The target is DDP1, a diphosphoinositol polyphosphate phosphohydrolase from Pichia: MSYTKKETARVGREHQLYTKDNLRLVAGGIVLDGTHEKVLMISSAKHPDKWIIPKGGIEDDEVEDYGTAALREVWEEAGADCEIVKKIGQYKDHRLEKNSTDIGEWALCEFHFYQMKLKQLAIEWPESSTRLRRWCDYSEAKHELLKSKRPELLLALNDSDIVKNVDLLEYEHSNLKDTQLDNDDQYENI

The starting binder has 88 residues: DDEDDLDEGLSDEELDDLISQSADAQEEGIIGSIRVQILRLMRRLRRTIARYRANGGDPADRRRIFVLQAYIIVLKMTLREEIAAAAQ

Folding the sequences together gives this model.
């Protein structure tokens, strides 16, 4: 199904959908190039030095198919006319609470991500005056999403068909070779 | 002040040393909470890697390893920022 493109972006939250647990429903797109080597990223409107994946709130006219919201948000934020390849999955923005010992106990949003292929990029689009866009390979995207403190977006990217050139085991060894593992015994029960 | 970036020069090893300090040296509040979370995730990561290697590379364990690494990295970044803020 194609989303009917509009010249302006939707504003406000009066039509925003929420879960029964009061999490904001959000949809977004992992737009891969034809070789799956790069993903389309956008700058954050509020923090232009941060790069993220296009996404936004799911609204009440999109309740039957969250993919419609994903296509709309990718168009509004990135100017990308896309088609959905598959749903990647569902994620939450797990937040660290002050004095919490459990990660992921506090979330504000429930994300629904779709893998997309690009049909066409527009030169001007609804948010082109406030957003930059760029193609990033996996390594660049991983760096930017961690820098932006968005591990849930990185998980969505990792679950897509993007070509990866980083060995996870090598990265894990780098994090675990230091003497901090020898000190874990002090914190075994936490 | 002019010496504003004492923690900007922290190596990964220096940060890991700070995280691994004994419980009797822990700070109250957000820095202590972040240290505890990192230590718990690192322990879980170590066990998951051991299981992954012992079981011949179960894809579910590979994904768990990736998830744990991503959150540890973000928590370490947050810890650096909180240490910098406390030093001002």
């Amino acid at each position: 199904m194609s989303y009917t493109k509009k010249e302006t972006a939707r504003v406000g939250r009066e039509h925003q959908l929420y879960t029964k647990d009061n999490l904001r429903l959000v949809a977004g797109g992992i737009v891969l190039d034809g070789t799956h080597e790069k993903v389309l990223m956008i700058s954050s409107a509020k923090h232009p030095d941060k790069w993220i994946i296009p996404k936004g709130g799911i609204e009440d006219d999109e309740v039957e198919d969250y993919g419609t919201a994903a296509l709309r948000e990718v168009w509004e934020e990135a100017g990308a006319d896309c088609e959905i390849v598959k749903k990647i999955g569902q994620y939450k923005d797990h937040r660290l609470e002050k004095n919490s010992t459990d990660i992921g106990e506090w979330a504000l949003c429930e994300f629904h991500f779709y893998q997309m292929k690009l049909k066409q990029l527009a030169i001007e689009w609804p948010e082109s005056s406030t957003r930059l866009r760029r193609w990033c390979d996996y390594s660049e995207a991983k760096h930017e999403l961690l820098k932006s403190k968005r591990p849930e977006l990185l998980l969505a990217l990792n679950d897509s068909d993007i070509v990866k050139n980083v060995d996870l085991l090598e990265y894990e060894h780098s994090n675990l070779k230091d003497t901090q593992l020898d000190n874990d015994d002090q914190y075994e029960n936490i | 002040d002019d010496e504003d970036d004492l923690d900007e020069g922290l190596s990964d090893e220096e940060l890991d040393d700070l995280i691994s300090q004994s419980a009797d040296a822990q700070e109250e509040g957000i820095i202590g909470s972040i240290r505890v979370q990192i230590l718990r995730l690192m322990r879980r990561l170590r066990r998951t890697i051991a299981r992954y290697r012992a079981n011949g590379g179960d894809p579910a364990d590979r994904r768990r390893i990736f998830v744990l690494q991503a959150y540890i990295i973000v928590l370490k970044m947050t810890l650096r920022e909180e240490i910098a803020a406390a030093a001002q």

The site includes a target loop from Asp93 to Ile103, a largely hydrophobic patch from Leu146 to Leu155, and residues near the C terminus. The binder meets it with helices 3 and 4. Residues named below belong to the binder up to number 88, and to the target above that. All structures and binding effects here are computed predictions, not laboratory measurements.

True or false: serine 33 to arginine, valine 36 to leucine and isoleucine 49 to valine weaken predicted binding. False; it barely shifts. The binder moves and all three helix 3 positions lack steady contacts, including 49, which previously touched target Leu176. The start remains the running best.

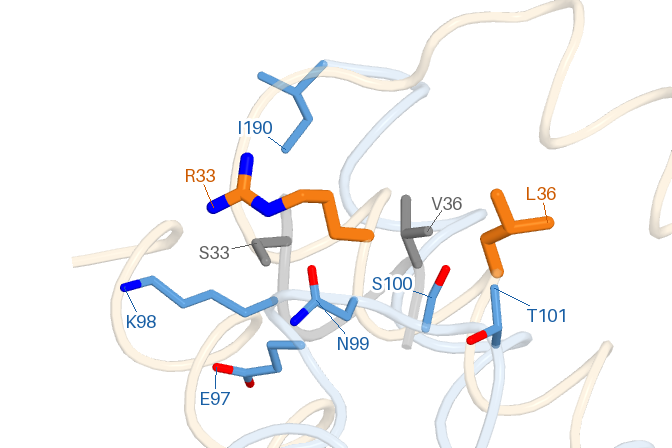
Positions 33 and 36 near target Ser100 and Thr101, with old side chains gray, new ones orange and target residues blue. Dashes in these pictures mark polar contacts in a single prediction; the text goes by what most predictions agree on, which may be fewer bonds.

True or false: serine 20 to histidine, tyrosine 71 to glutamate and isoleucine 73 to leucine would outperform the running best. False, the variant is predicted to underperform badly, with no reliable placement. Tyr71 on helix 4 lay against target His94, Ile103 and Pro151, where burying a charge is probably costly.

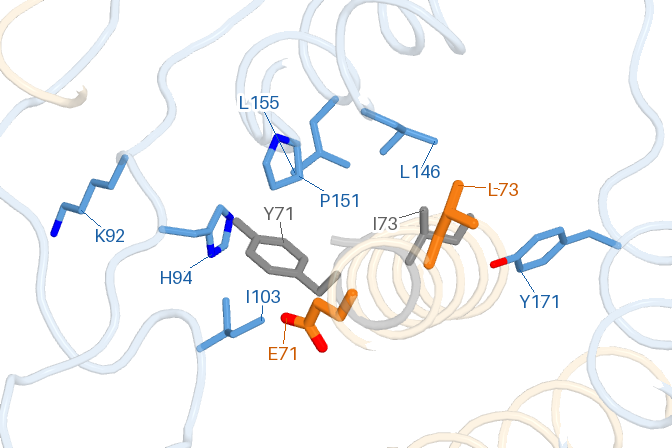
Glu71 and Leu73 with target His94, Ile103, Leu146 and Pro151.

Are valine 36 to leucine, methionine 42 to isoleucine and isoleucine 49 to valine an upgrade or a downgrade? Neither; a predicted sideways move. Val49 keeps the contact with target Leu176, while positions 36 and 42 lose only glancing ones.

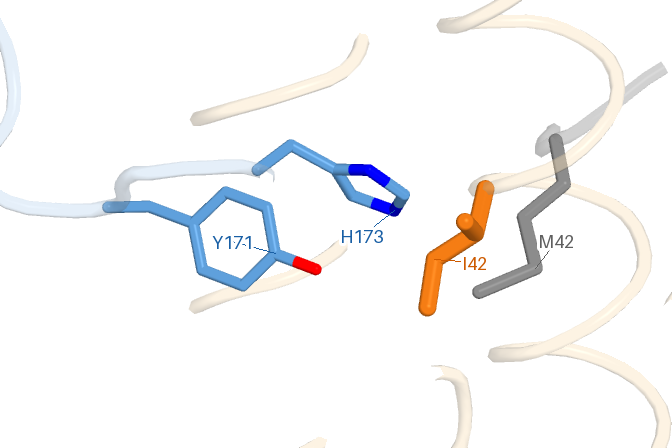
Methionine 42 to isoleucine near target Tyr171 and His173, with the old binder overlaid on the new pose.

Do glutamate 13 to asparagine, serine 33 to alanine and leucine 41 to valine improve binding? No, the model shows a regression and an uncertain pose. Only Leu41 had a firm contact, with target Ile103, which the shorter valine may not reach.

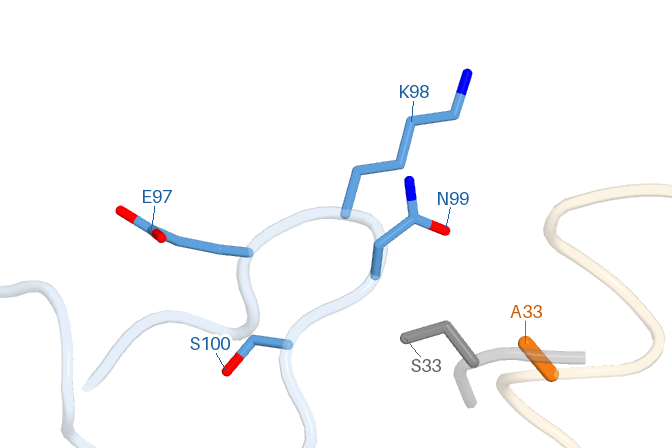
Serine 33 to alanine, overlaid on the earlier pose, near target Glu97 to Ser100.

How do glutamate 13 to glutamine, glutamine 37 to asparagine and phenylalanine 66 to tryptophan affect the favourability of binding? It is predicted to go down, with no dependable pose. Gln37 hydrogen-bonded to the backbone of target Ser100, and Phe66 nestled among Leu154, Leu155, Asn158 and Leu168. Asparagine may be too short for that bond, or tryptophan too bulky for that space.

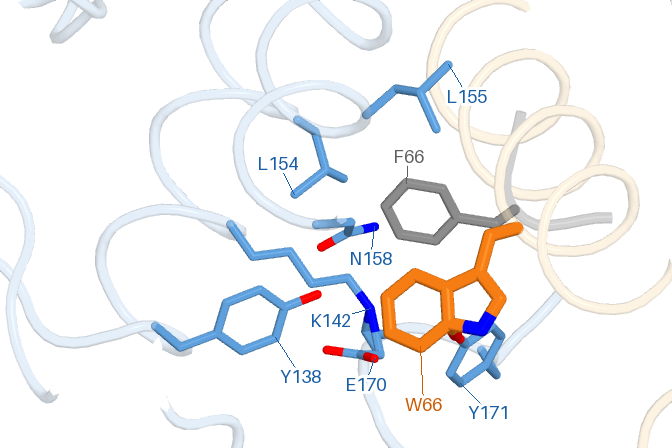
Phenylalanine 66 to tryptophan near target Leu154, Leu155 and Asn158.

True or false: alanine 70 to leucine, tyrosine 71 to leucine, isoleucine 73 to threonine and leucine 75 to valine weaken binding. True, in the prediction, and the binder sits differently. Leu70 gains hydrophobic contacts, but Leu71 keeps only target His94, Thr73 leaves Leu146, and Val75 merely grazes Ile103. The losses along helix 4 seem to outweigh the gain.

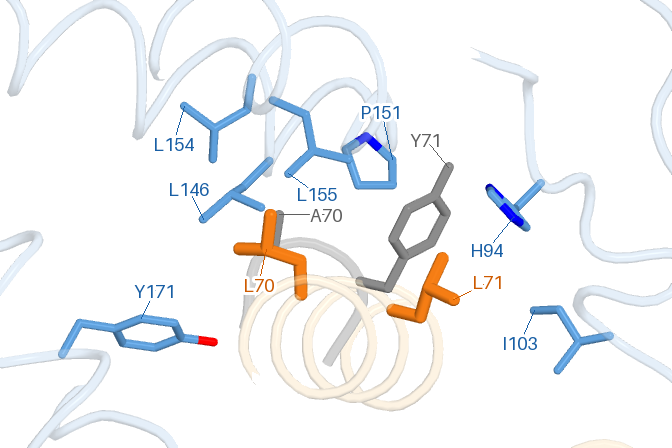
Leu70 and Leu71 with target His94, Pro151, Leu154 and Leu155.

True or false: arginine 62 to leucine, valine 67 to leucine and tyrosine 71 to phenylalanine would beat the running best. False, a tie is predicted. Position 62 loses target Leu168, and 67 trades Leu155 for His94 and Ile103. Phe71 keeps tyrosine's partners and adds Arg95 and Leu96, suggesting that the ring matters more than the hydroxyl.

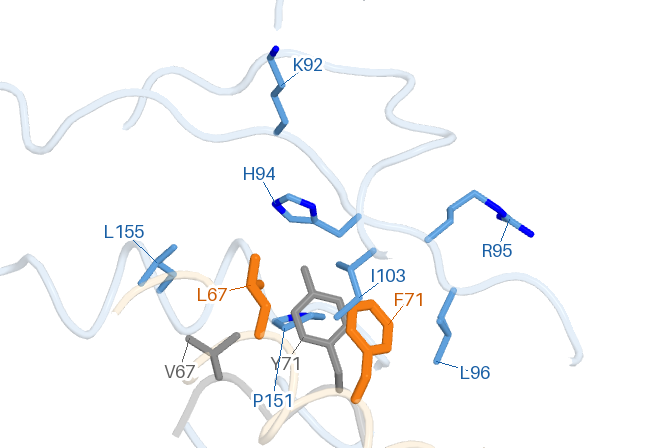
Phe71 and Leu67 with target His94, Leu96, Ile103 and Pro151.

Are alanine 23 to serine, glutamine 37 to aspartate, arginine 63 to tyrosine and valine 74 to threonine an upgrade or a downgrade? A large predicted downgrade, with no convincing pose. Tyrosine cannot form Arg63's salt bridge with target Asp159, Asp37 might repel Asp102, and threonine brings a hydroxyl where Val74 met Lys149 and Pro151.

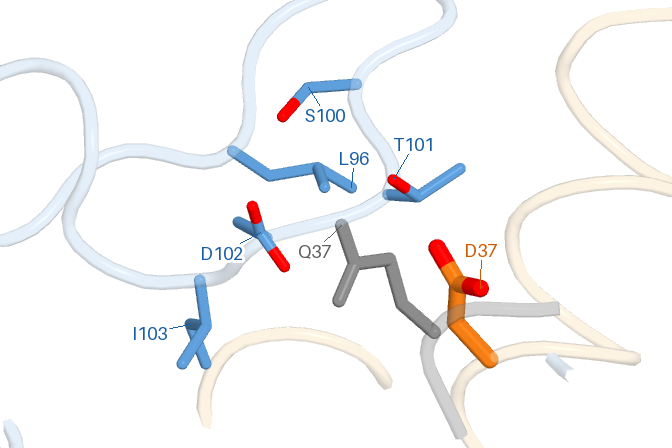
Glutamine 37 to aspartate, overlaid on the earlier pose, near target Leu96, Thr101 and Asp102.

Do aspartate 12 to asparagine, valine 67 to alanine and threonine 78 to aspartate improve binding? Yes, a predicted improvement, and this becomes the running best. Thr78 on helix 4 only brushed target Lys149, whereas Asp78 forms a salt bridge with it. That charge pair is a plausible cause, though untested alone. Ala67 still touches Leu155, and Asn12 has no steady partner.

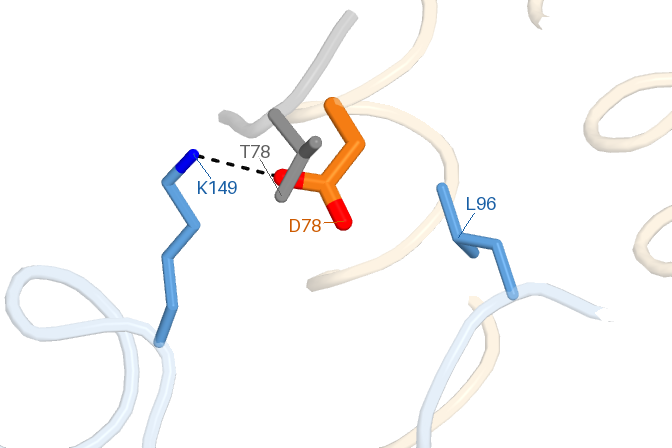
Threonine 78 to aspartate with target Leu96 and Lys149.

How do glutamine 26 to alanine, isoleucine 73 to methionine and arginine 80 to glutamate affect the favourability of binding? The model has it going down. Met73 retains target Leu146, and the other two positions have no steady contact before or after. Val74 loses His94 as other contacts form, leaving the decline unexplained.

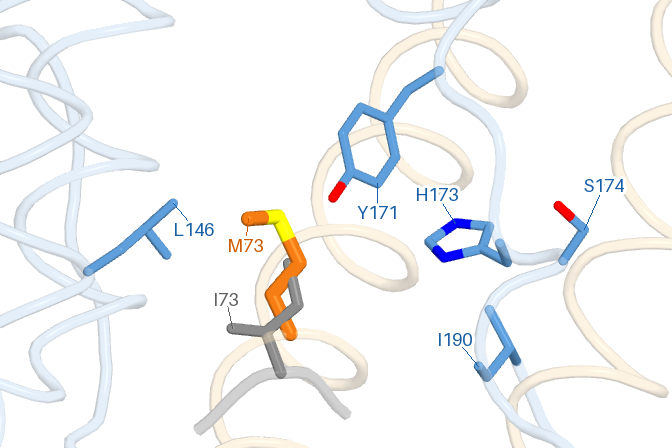
Isoleucine 73 to methionine near target Leu146 and Tyr171.

True or false: arginine 40 to leucine, leucine 68 to threonine, isoleucine 72 to asparagine and lysine 76 to asparagine weaken binding. True, predicted binding is far weaker, without a trustworthy pose. Arg40 rested on target Thr101, while the others made little or no contact. Asparagine and threonine favour helices poorly, so helix 4 itself may suffer.

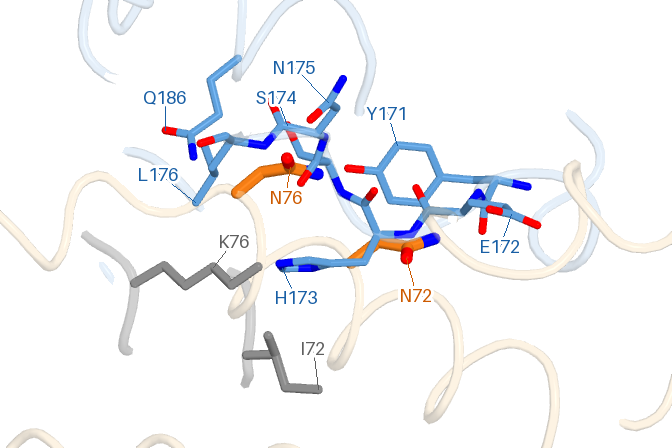
Asn72 and Asn76, overlaid on the earlier pose, near target Tyr171 to Leu176.

True or false: aspartate 1 to methionine, serine 33 to arginine, valine 36 to leucine and glutamine 37 to alanine would outperform the running best. True, in the model, and all four carry forward. Arg33 reaches much further than serine, touching target Lys98 and Thr101 and hydrogen-bonding to the Lys98 backbone. Leu36 now meets Thr101, Ala37 only skims the loop, and Met1 stays free. Arg33 and Leu36 lacked steady contacts in the first trial, so their value probably depends on context, perhaps the smaller residue at 37.

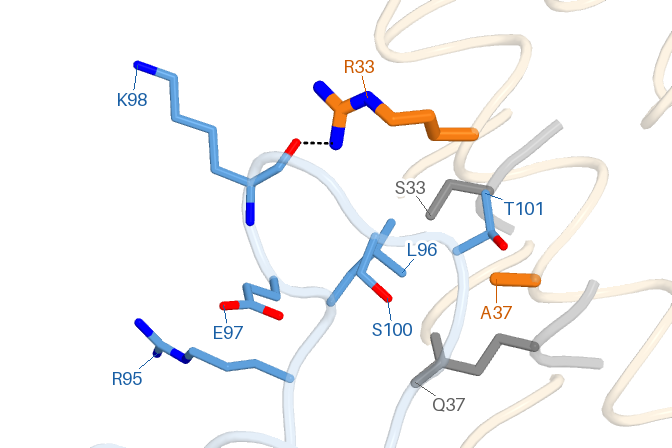
Arg33 and Ala37 with target Leu96, Lys98 and Thr101.

Are glutamate 3 to isoleucine, isoleucine 49 to valine and leucine 68 to tyrosine an upgrade or a downgrade? A predicted upgrade, and the new running best. Tyr68 settles against target Ile190, which leucine only grazed. Val49 restores contact with Leu176, and Ile3 has no steady partner. Since Val49 featured in two ties, the larger ring at 68 is a tempting but unproven explanation.

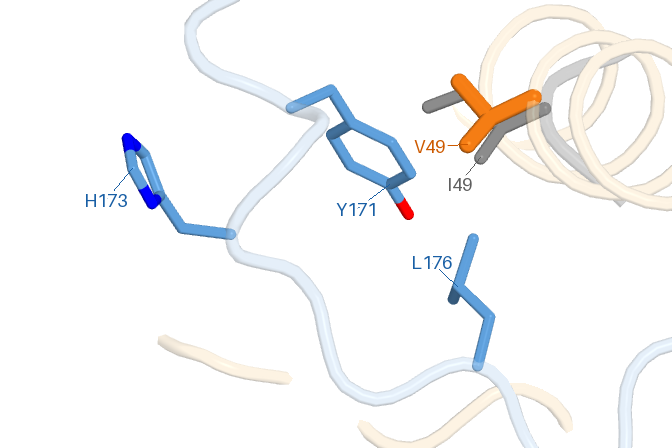
Isoleucine 49 to valine near target Tyr171, His173 and Leu176.

Do alanine 50 to tyrosine, phenylalanine 66 to asparagine, valine 74 to lysine and methionine 77 to threonine improve binding? No, a severe regression is predicted, with no credible placement. Three nonpolar residues facing the target's hydrophobic patch turn polar, and Lys74 may repel Lys149. Tyr50 could also crowd Thr179, which alanine touched.

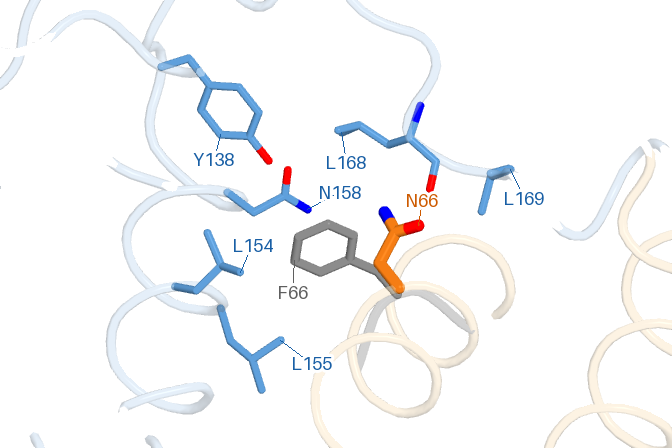
Phenylalanine 66 to asparagine, overlaid on the earlier pose, near target Leu154, Leu155 and Leu168.

How do arginine 33 to lysine, arginine 62 to phenylalanine and arginine 63 to histidine affect the favourability of binding? Its predicted value falls sharply. Phe62 adds target Leu168, and His63 hydrogen-bonds to Asp159. Lys33, however, loses Thr101 and the backbone hydrogen bonds to Glu97 and Lys98. Arginine's branched tip, able to donate several such bonds, may be hard to replace on this loop.

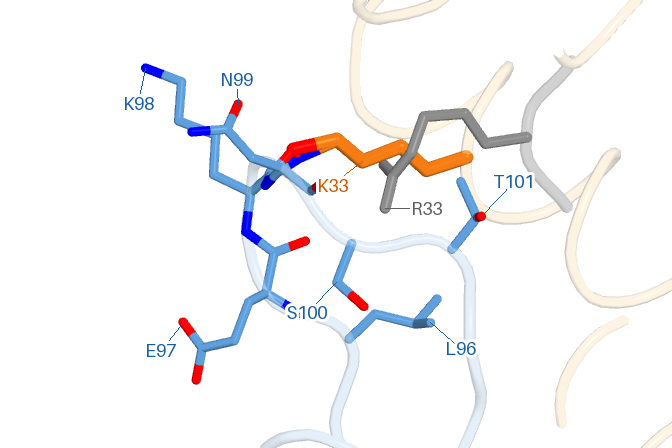
Arginine 33 to lysine near target Glu97, Lys98 and Thr101.

True or false: alanine 37 to arginine, arginine 44 to lysine, arginine 53 to lysine and arginine 64 to glutamate weaken binding. True, the model makes it weaker. Salt bridges from 44 to target Asp102 and from 64 to Glu188 disappear, and Arg33 and Leu36 slip off Thr101. Arg37 keeps Leu96 and Lys53 finds Leu181, apparently too little compensation.

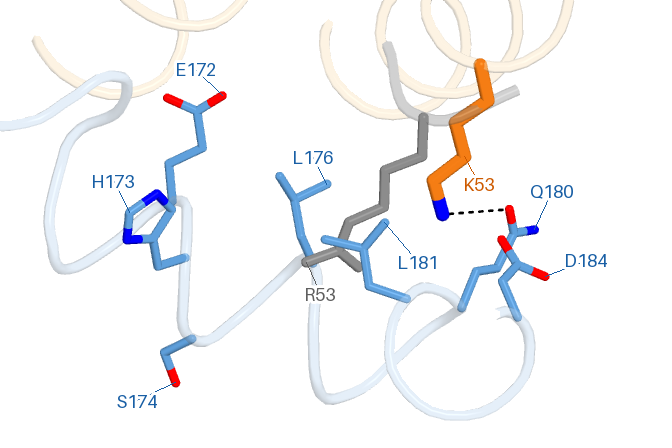
Arginine 53 to lysine near target His173, Leu176 and Leu181.

True or false: isoleucine 34 to leucine, arginine 47 to histidine and arginine 53 to lysine would beat the running best. False, the two are expected to tie. Leu34 closes on target Leu96, His47 loses Asp182, and Lys53 gives up only faint contacts, so the changes may be minor or may cancel.

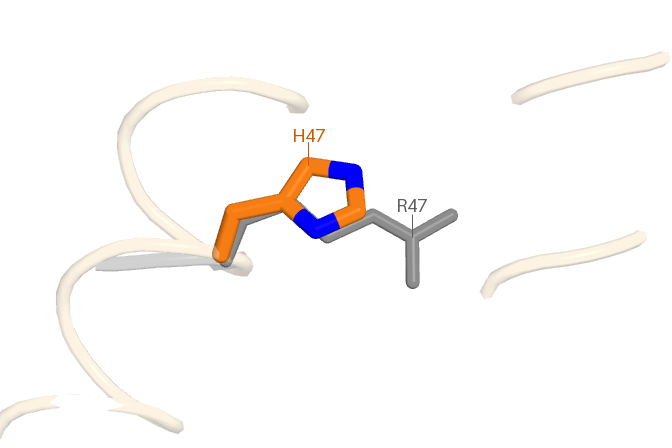
Arginine 47 to histidine, with the old binder overlaid on the new pose and no target residue close enough to draw.

The overall best comes from the thirteenth trial, has a confidently modelled interface, and is predicted to bind far better than the start: MDIDDLDEGLSNEELDDLISQSADAQEEGIIGRIRLAILRLMRRLRRTVARYRANGGDPADRRRIFAYQAYIIVLKMDLREEIAAAAQ

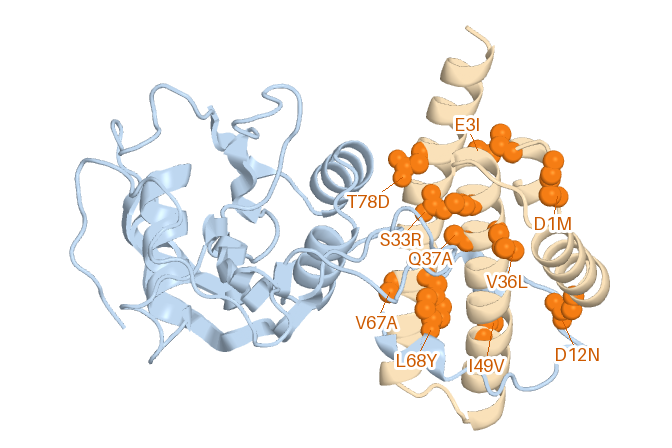
The final complex, with the target pale blue, the binder pale orange and side chains that differ from the start as orange spheres.

Every trial combines mutations, so lessons about single positions are inferences. On helix 4, the predictions favour phenylalanine at 66 against target Leu154, Leu155 and Leu168, an aromatic ring at 71 against His94, Ile103 and Pro151, and tyrosine at 68 against Ile190. They favour nonpolar residues at 73, 74 and 77 along Leu146 to Pro151, acids at 78 and 81 for Lys149, and arginine at 64 for Glu188.

On helix 3, they favour arginines at 33, 40 and 44 for the target loop's backbone, Thr101 and Asp102, together with leucines at 36 and 41 and a small residue at 37. They argue against putting polar or charged groups on the hydrophobic face of helix 4, enlarging Phe66, or giving up the arginines that hold the loop.